The target is a putative Se/S carrier protein-like domain-containing protein from Clostridiaceae.

Target sequence: MKGYYIITFINTYEAMKAEKEIINNNINAIVMPTPTYITKSCGISLKIEVDDYEKLSKLIDEKSFSFKNIYLKEEEGFSVIV

Starting minibinder: SEADRREFYRLIDELEEKLDFLAREGGFLERVDYVRRFLKYAEAVAEESGEYEPYDGVLRMILGELEDLVEEDLNQ

Predicted complex (target, then binder):
């Protein structure tokens, strides 16, 4: 039932910098391989609980880290947020 | 499969060699630490599930990135 966010990155360096910023703002992030249902390209992604949306959206609005895309995954599918 | 497991650990070994090199050079410690954490995570999850193939692509991507860093360091 409960969805989650997936953040994708161009490379490992960008993922590392983003994880540090996200964790520093008290958001739990779980590193994972980019799911194949999102893209054919391989990469590192971060999984974020929807409960942290307000904090995450603030960092996105402030452009506190670089990323490729952000997806929302729910039971029925996924959608691109940014 | 047993072939997927062998390739997984072959990639881990190559990655660790590059990480050891970069760690000795000193300019990449934060990135080395990050990649090592990911490798420990991947190893733990793959061993628990018995599925190694899902990591093949991401490990190869990271290996390429580390190889580029090694080349850049040698050219300084």
């Amino acid at each position: 039932m409960k969805g989650y966010y997936i953040i994708t990155f161009i490379n490992t360096y960008e993922a590392m910098k983003a994880e540090k910023e996200i964790i520093n703002n008290n958001i739990n992030a779980i590193v994972m391989p980019t799911p194949t249902y999102i893209t054919k390209s391989c990469g590192i992604s971060l999984k974020i609980e929807v409960d942290d949306y307000e904090k995450l959206s603030k960092l996105i609005d402030e452009k506190s880290f670089s990323f490729k895309n952000i997806y929302l995954k729910e039971e029925e599918g996924f959608s691109v947020i940014v | 499969s047993e072939a997927d497991r062998r390739e997984f650990y072959r990639l881990i070994d190559e990655l660790e060699e590059k990480l050891d090199f970069l760690a000795r050079e000193g300019g990449f410690l934060e990135r080395v630490d990050y990649v090592r954490r990911f490798l420990k995570y991947a190893e733990a999850v793959a061993e628990e599930s018995g599925e190694y193939e899902p990591y093949d692509g991401v490990l190869r991507m990271i290996l390429g990135e580390l190889e580029d860093l090694v080349e850049e360091d040698l050219n300084q």

All structures and binding outcomes here are computed predictions, and none has been measured.

## Mutant 1: E65D

What happens when E65D shortens an acidic side chain in the binder's helix 3?

Result: The mutant comes out behind the starting design in the prediction. E65 rests against target N11 and T12 and hydrogen-bonds to T12, including its backbone. The mutant has no reliable placement, but aspartate may be too short to keep those bonds.

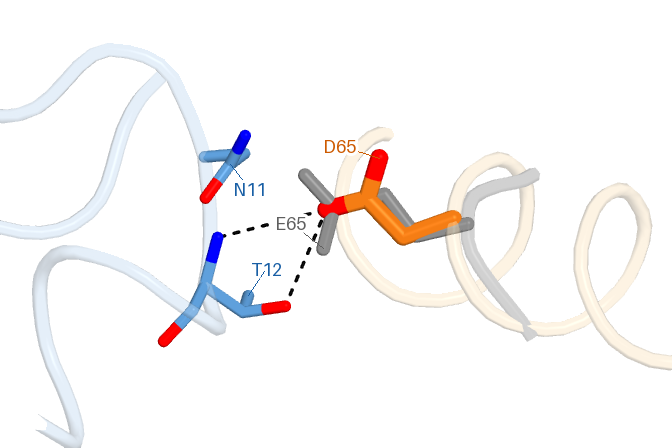
E65D beside target N11 and T12, with the old side chain gray, the new one orange and target residues blue. Only one of the repeated predictions is pictured each time, with dashes for its possible hydrogen bonds; the text counts only contacts that most of the models share.

## Mutant 2: R31M, Y34E

How does helix 2 respond to R31M and Y34E together?

Result: Predicted binding falls far behind, and the binder's position becomes uncertain. R31 had contacted target Y13 and M16, while Y34 lay against target T12, M16 and E19, hydrogen-bonding to E19. A glutamate there could repel E19, though the mutations' effects cannot be separated.

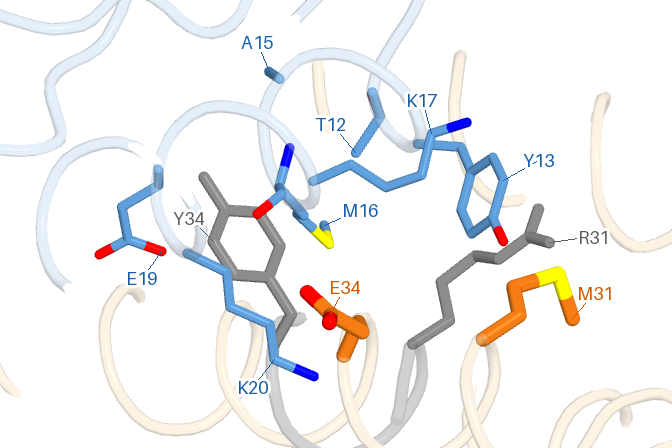
Y34E and R31M near target T12, Y13, M16 and E19.

## Mutant 3: Y41F

Does removing a hydroxyl from helix 2 with Y41F matter?

Result: The prediction is about level, so the start remains the working design. Y41 touches target V31 and M32, whereas F41 keeps only V31. The hydroxyl appears to contribute little.

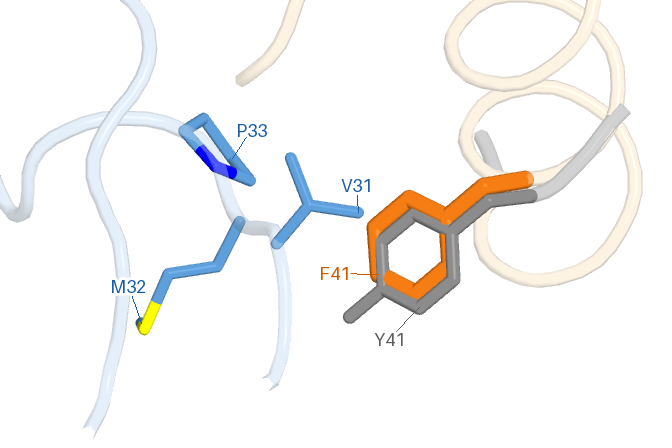
Y41F beside target V31, M32 and P33.

## Mutant 4: E30Y, Y55R, E65R

What follows from E30Y in helix 2 plus Y55R and E65R in helix 3?

Result: This mutant lands far behind in the prediction, with no dependable bound structure. Previously, E30 formed a salt bridge with target K20, Y55 lay against target P33, and E65 hydrogen-bonded to target T12. Arginine cannot accept hydrogen bonds as glutamate does, but any of the three mutations could be responsible.

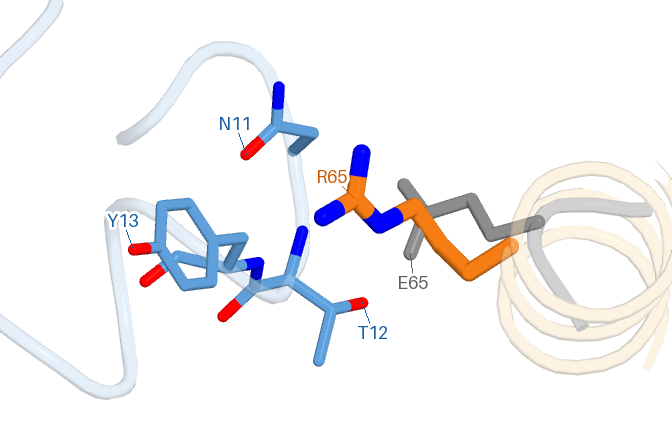
E65R overlaid on the working design's pose, near target N11, T12 and Y13.

## Mutant 5: Y34Q

Can glutamine stand in for tyrosine in Y34Q?

Result: The prediction puts it far behind, and its contacts cannot be assigned reliably. Glutamine can still form hydrogen bonds, so the likelier loss is the ring's nonpolar packing against the target helix bearing T12, M16 and E19.

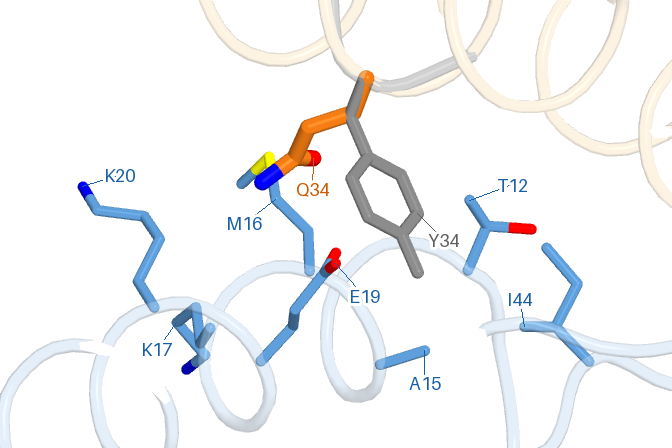
Y34Q overlaid on the working design's pose, near target T12, M16 and E19.

## Mutant 6: M61H

What does M61H do in helix 3?

Result: It comes out behind in the prediction. M61 sits against target G43, while H61 only grazes target I10 and C42. Binder Y34 also loses its contact with target T12 and its hydrogen bond to E19. A rigid, polar ring may fit these loops less well than flexible methionine.

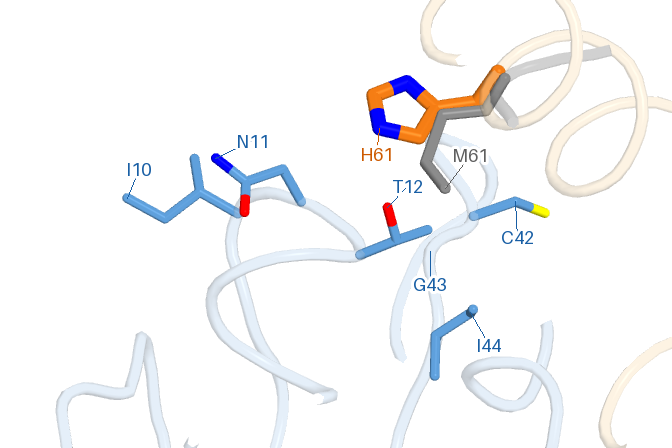
M61H among target I10, C42, G43 and I44.

## Mutant 7: G27A, Y34F, Y55F

How does the loop mutation G27A fare alongside Y34F and Y55F?

Result: The trio comes out ahead in the prediction and becomes the working design. F34 gives up target T12 and the hydrogen bond to E19, still touches M16 and E19, and adds A15, V31 and I44. These new, nonpolar neighbors plausibly suit phenylalanine. F55 stays against target P33, and A27 makes no lasting target contact. No single mutation can be credited.

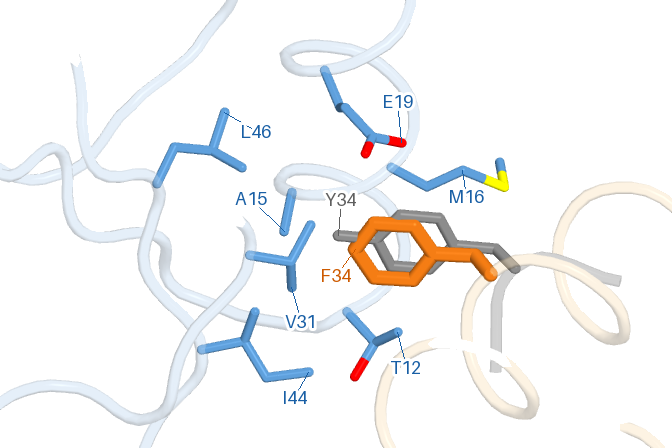
Y34F among target A15, M16, E19, V31 and I44.

## Mutant 8: D73V

What comes of removing a charge from helix 3 with D73V?

Result: Predicted binding moves far ahead, and the working design takes on V73. Neither residue touches the target steadily, so direct contacts do not explain the gain. Elsewhere, binder R31 and V35 now meet target T12, R31 with a hydrogen bond, while binder M61 leaves target G43. The binder may be seated differently.

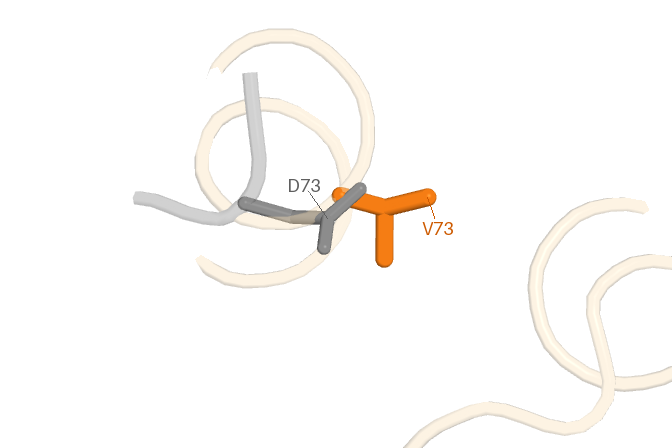
D73V, with no target residue close enough to draw.

## Mutant 9: E30G, Y41A

What if E30G and Y41A trim two side chains from helix 2?

Result: The mutant pulls ahead in the prediction, and both mutations carry forward. G30 loses the salt bridge to target K20 and only brushes M16. Y41 had leaned on target I30, M32 and P33, whereas A41 merely skims V31, M32 and P33. Binder V45 now reaches target P33, perhaps because less bulk lets the helix settle closer.

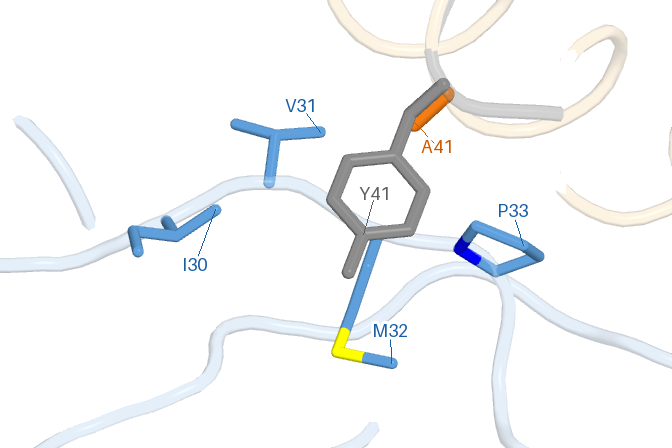
Y41A beside target I30, V31, M32 and P33.

## Mutant 10: G57D

Does adding an acid to helix 3 with G57D change anything?

Result: It finishes about even in the prediction and is not kept. G57 has no persistent target contact, while D57 hydrogen-bonds to target S41. That bond may only repay the cost of taking water away from aspartate.

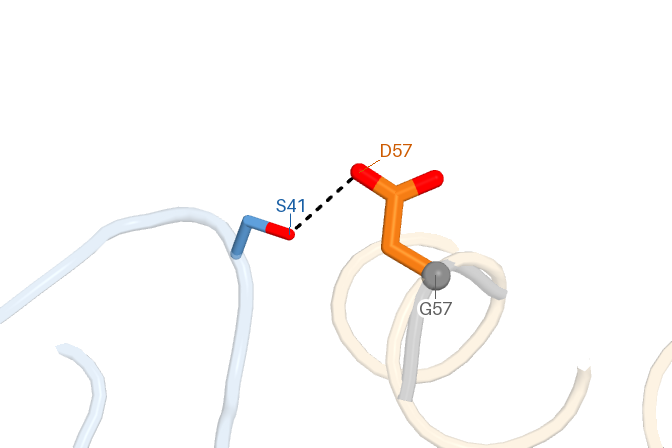
G57D beside target S41.

## Mutant 11: F34N, A42I, E65K

How do F34N, A42I and E65K perform together?

Result: They fall far behind in the prediction, leaving no trustworthy pose. F34N puts a polar group where a ring met target A15, M16, V31 and I44. E65K removes the carboxylate bonded to target T12, and A42I enlarges a residue that just reached target P33. Each could contribute.

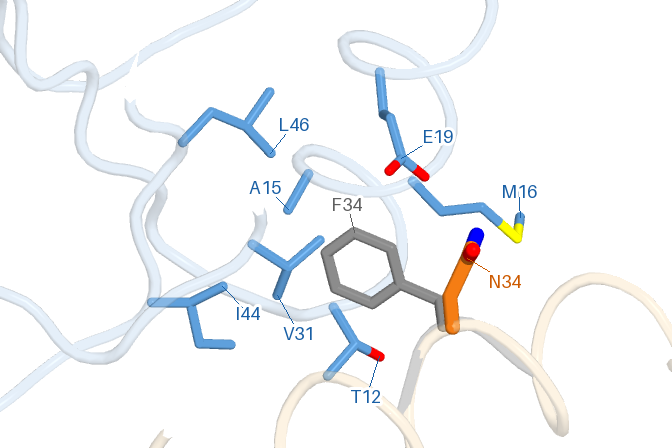
F34N overlaid on the working design's pose, near target A15, M16, V31 and I44.

## Mutant 12: F34G, M61F

What happens when F34G removes one ring and M61F adds another?

Result: The pair trails far behind in the prediction, with its placement unresolved. Glycine presumably leaves the patch around target A15 and V31 uncovered. F61 might also crowd target N11 and I44, which M61 contacts in the working design.

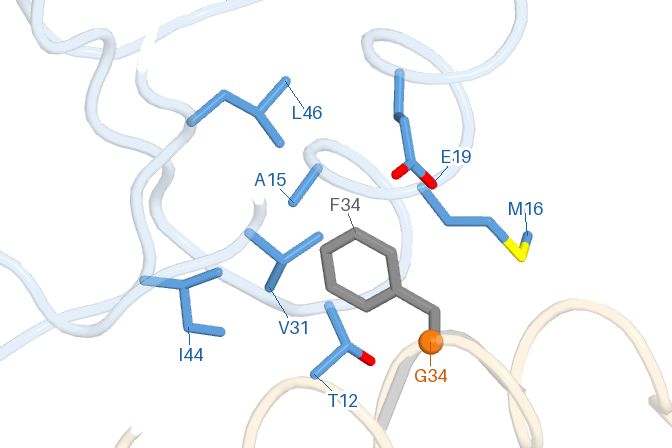
F34G overlaid on the working design's pose, near target A15, M16, V31 and I44.

## Mutant 13: E65Y

Can tyrosine take glutamate's place in E65Y?

Result: The prediction places it behind. Y65 still touches target T12 but loses the hydrogen bonds to it and the contact with N11. Binder R31 also lets go of target T12 and Y13. As with aspartate, this suggests that the site prefers a carboxylate with glutamate's reach.

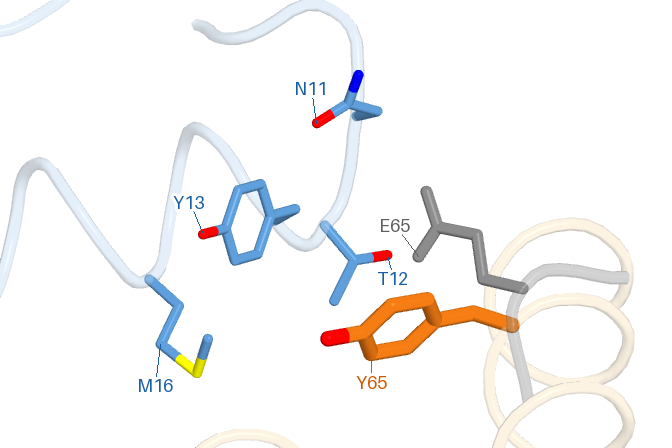
E65Y near target N11, T12, Y13 and M16.

## Mutant 14: F34I, V58S, M61L

Where do F34I, V58S and M61L leave the binder?

Result: Predicted binding is roughly unchanged, and the working design stays. I34 keeps the ring's partners except target I44. S58 trades packing against target C42 and G43 for a hydrogen bond to the C42 backbone, and L61 has no stable target contact. Isoleucine seems tolerable at 34, though gains and losses may cancel.

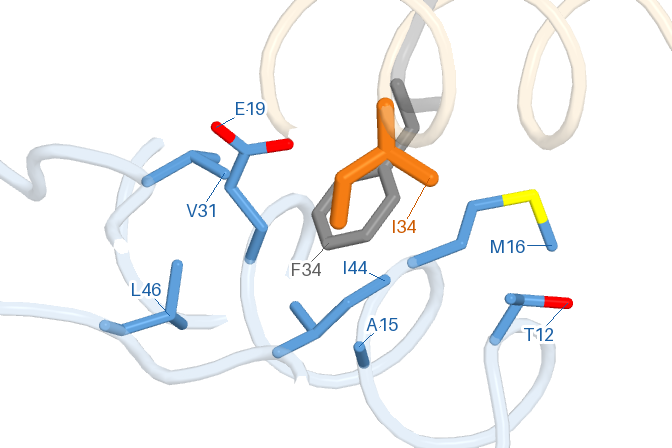
F34I among target A15, M16, E19, V31 and I44.

## Mutant 15: I62W

What does a larger side chain do in helix 3, as in I62W?

Result: The mutant comes out far behind in the prediction. W62 touches target T12 and I44, just as I62 does. Binder A42 now presses on target P33, but binder R31 loses target T12 and Y13. The bulky indole may tilt the binder away from that helix.

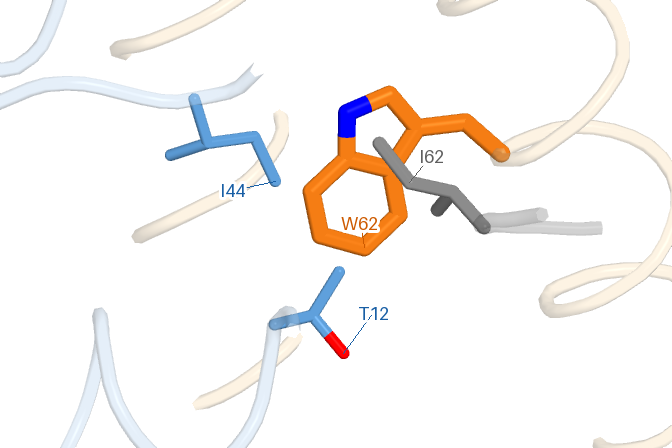
I62W beside target T12 and I44.

## Mutant 16: G30V, F38V, P54K

What is the effect of G30V and F38V in helix 2 with P54K in helix 3?

Result: In the prediction, the combination drops far behind. V30 settles against target M16, but where F38 spanned target V31, M32, P33, G43 and I44, V38 reaches only I44. K54 keeps target T36 but loses the backbone hydrogen bond to C42. Binder F55 and V58 also lose target C42, and binder V45 loses target P33. Both the missing ring and the loosened loop contacts may matter.

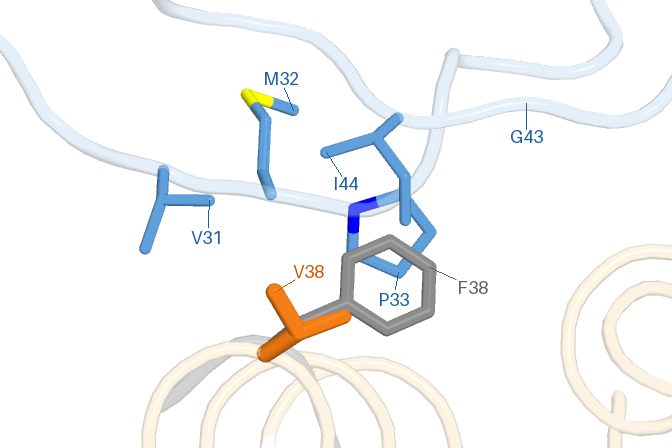
F38V near target V31, M32, P33, G43 and I44.

## What the predictions favor

The best design overall is mutant 9, far ahead of the start in the prediction. It carries G27A, E30G, Y34F, Y41A, Y55F and D73V.

Its sequence: SEADRREFYRLIDELEEKLDFLAREGAFLGRVDFVRRFLKAAEAVAEESGEYEPFDGVLRMILGELEDLVEEVLNQ

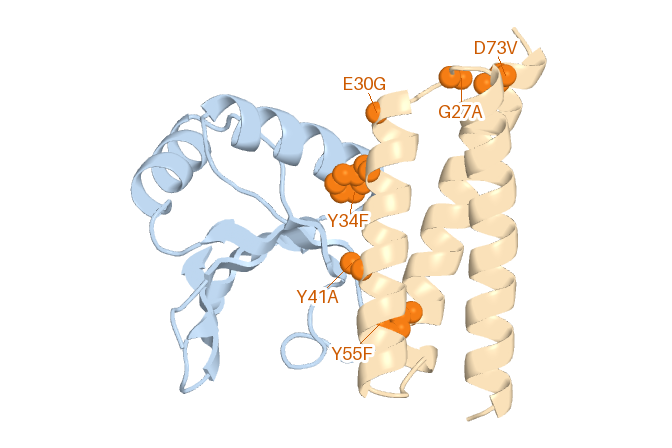
The final complex, with the target pale blue, the binder pale orange and side chains that differ from the start as orange spheres.

The predictions favor a nonpolar center. Binder position 34 suits a sizable hydrophobic side chain against target A15, M16, V31 and I44, with F38 covering the neighboring strands. Binder I62, against target T12 and I44, is preferred to tryptophan, and M61 to histidine. Binder V45, P54, F55 and V58 extend the packing across target P33 and the C42 loop.

Polar contacts border this center: binder E65 and R31 hydrogen-bond to target T12, and binder R37, never varied, pairs with target E19. Small residues at binder positions 30 and 41 are favored as a pair, and valine at 73 seems to help indirectly.

The predictions argue against small or strongly polar residues at binder position 34, replacing glutamate at 65, great bulk at 62 and, less certainly, shrinking F38.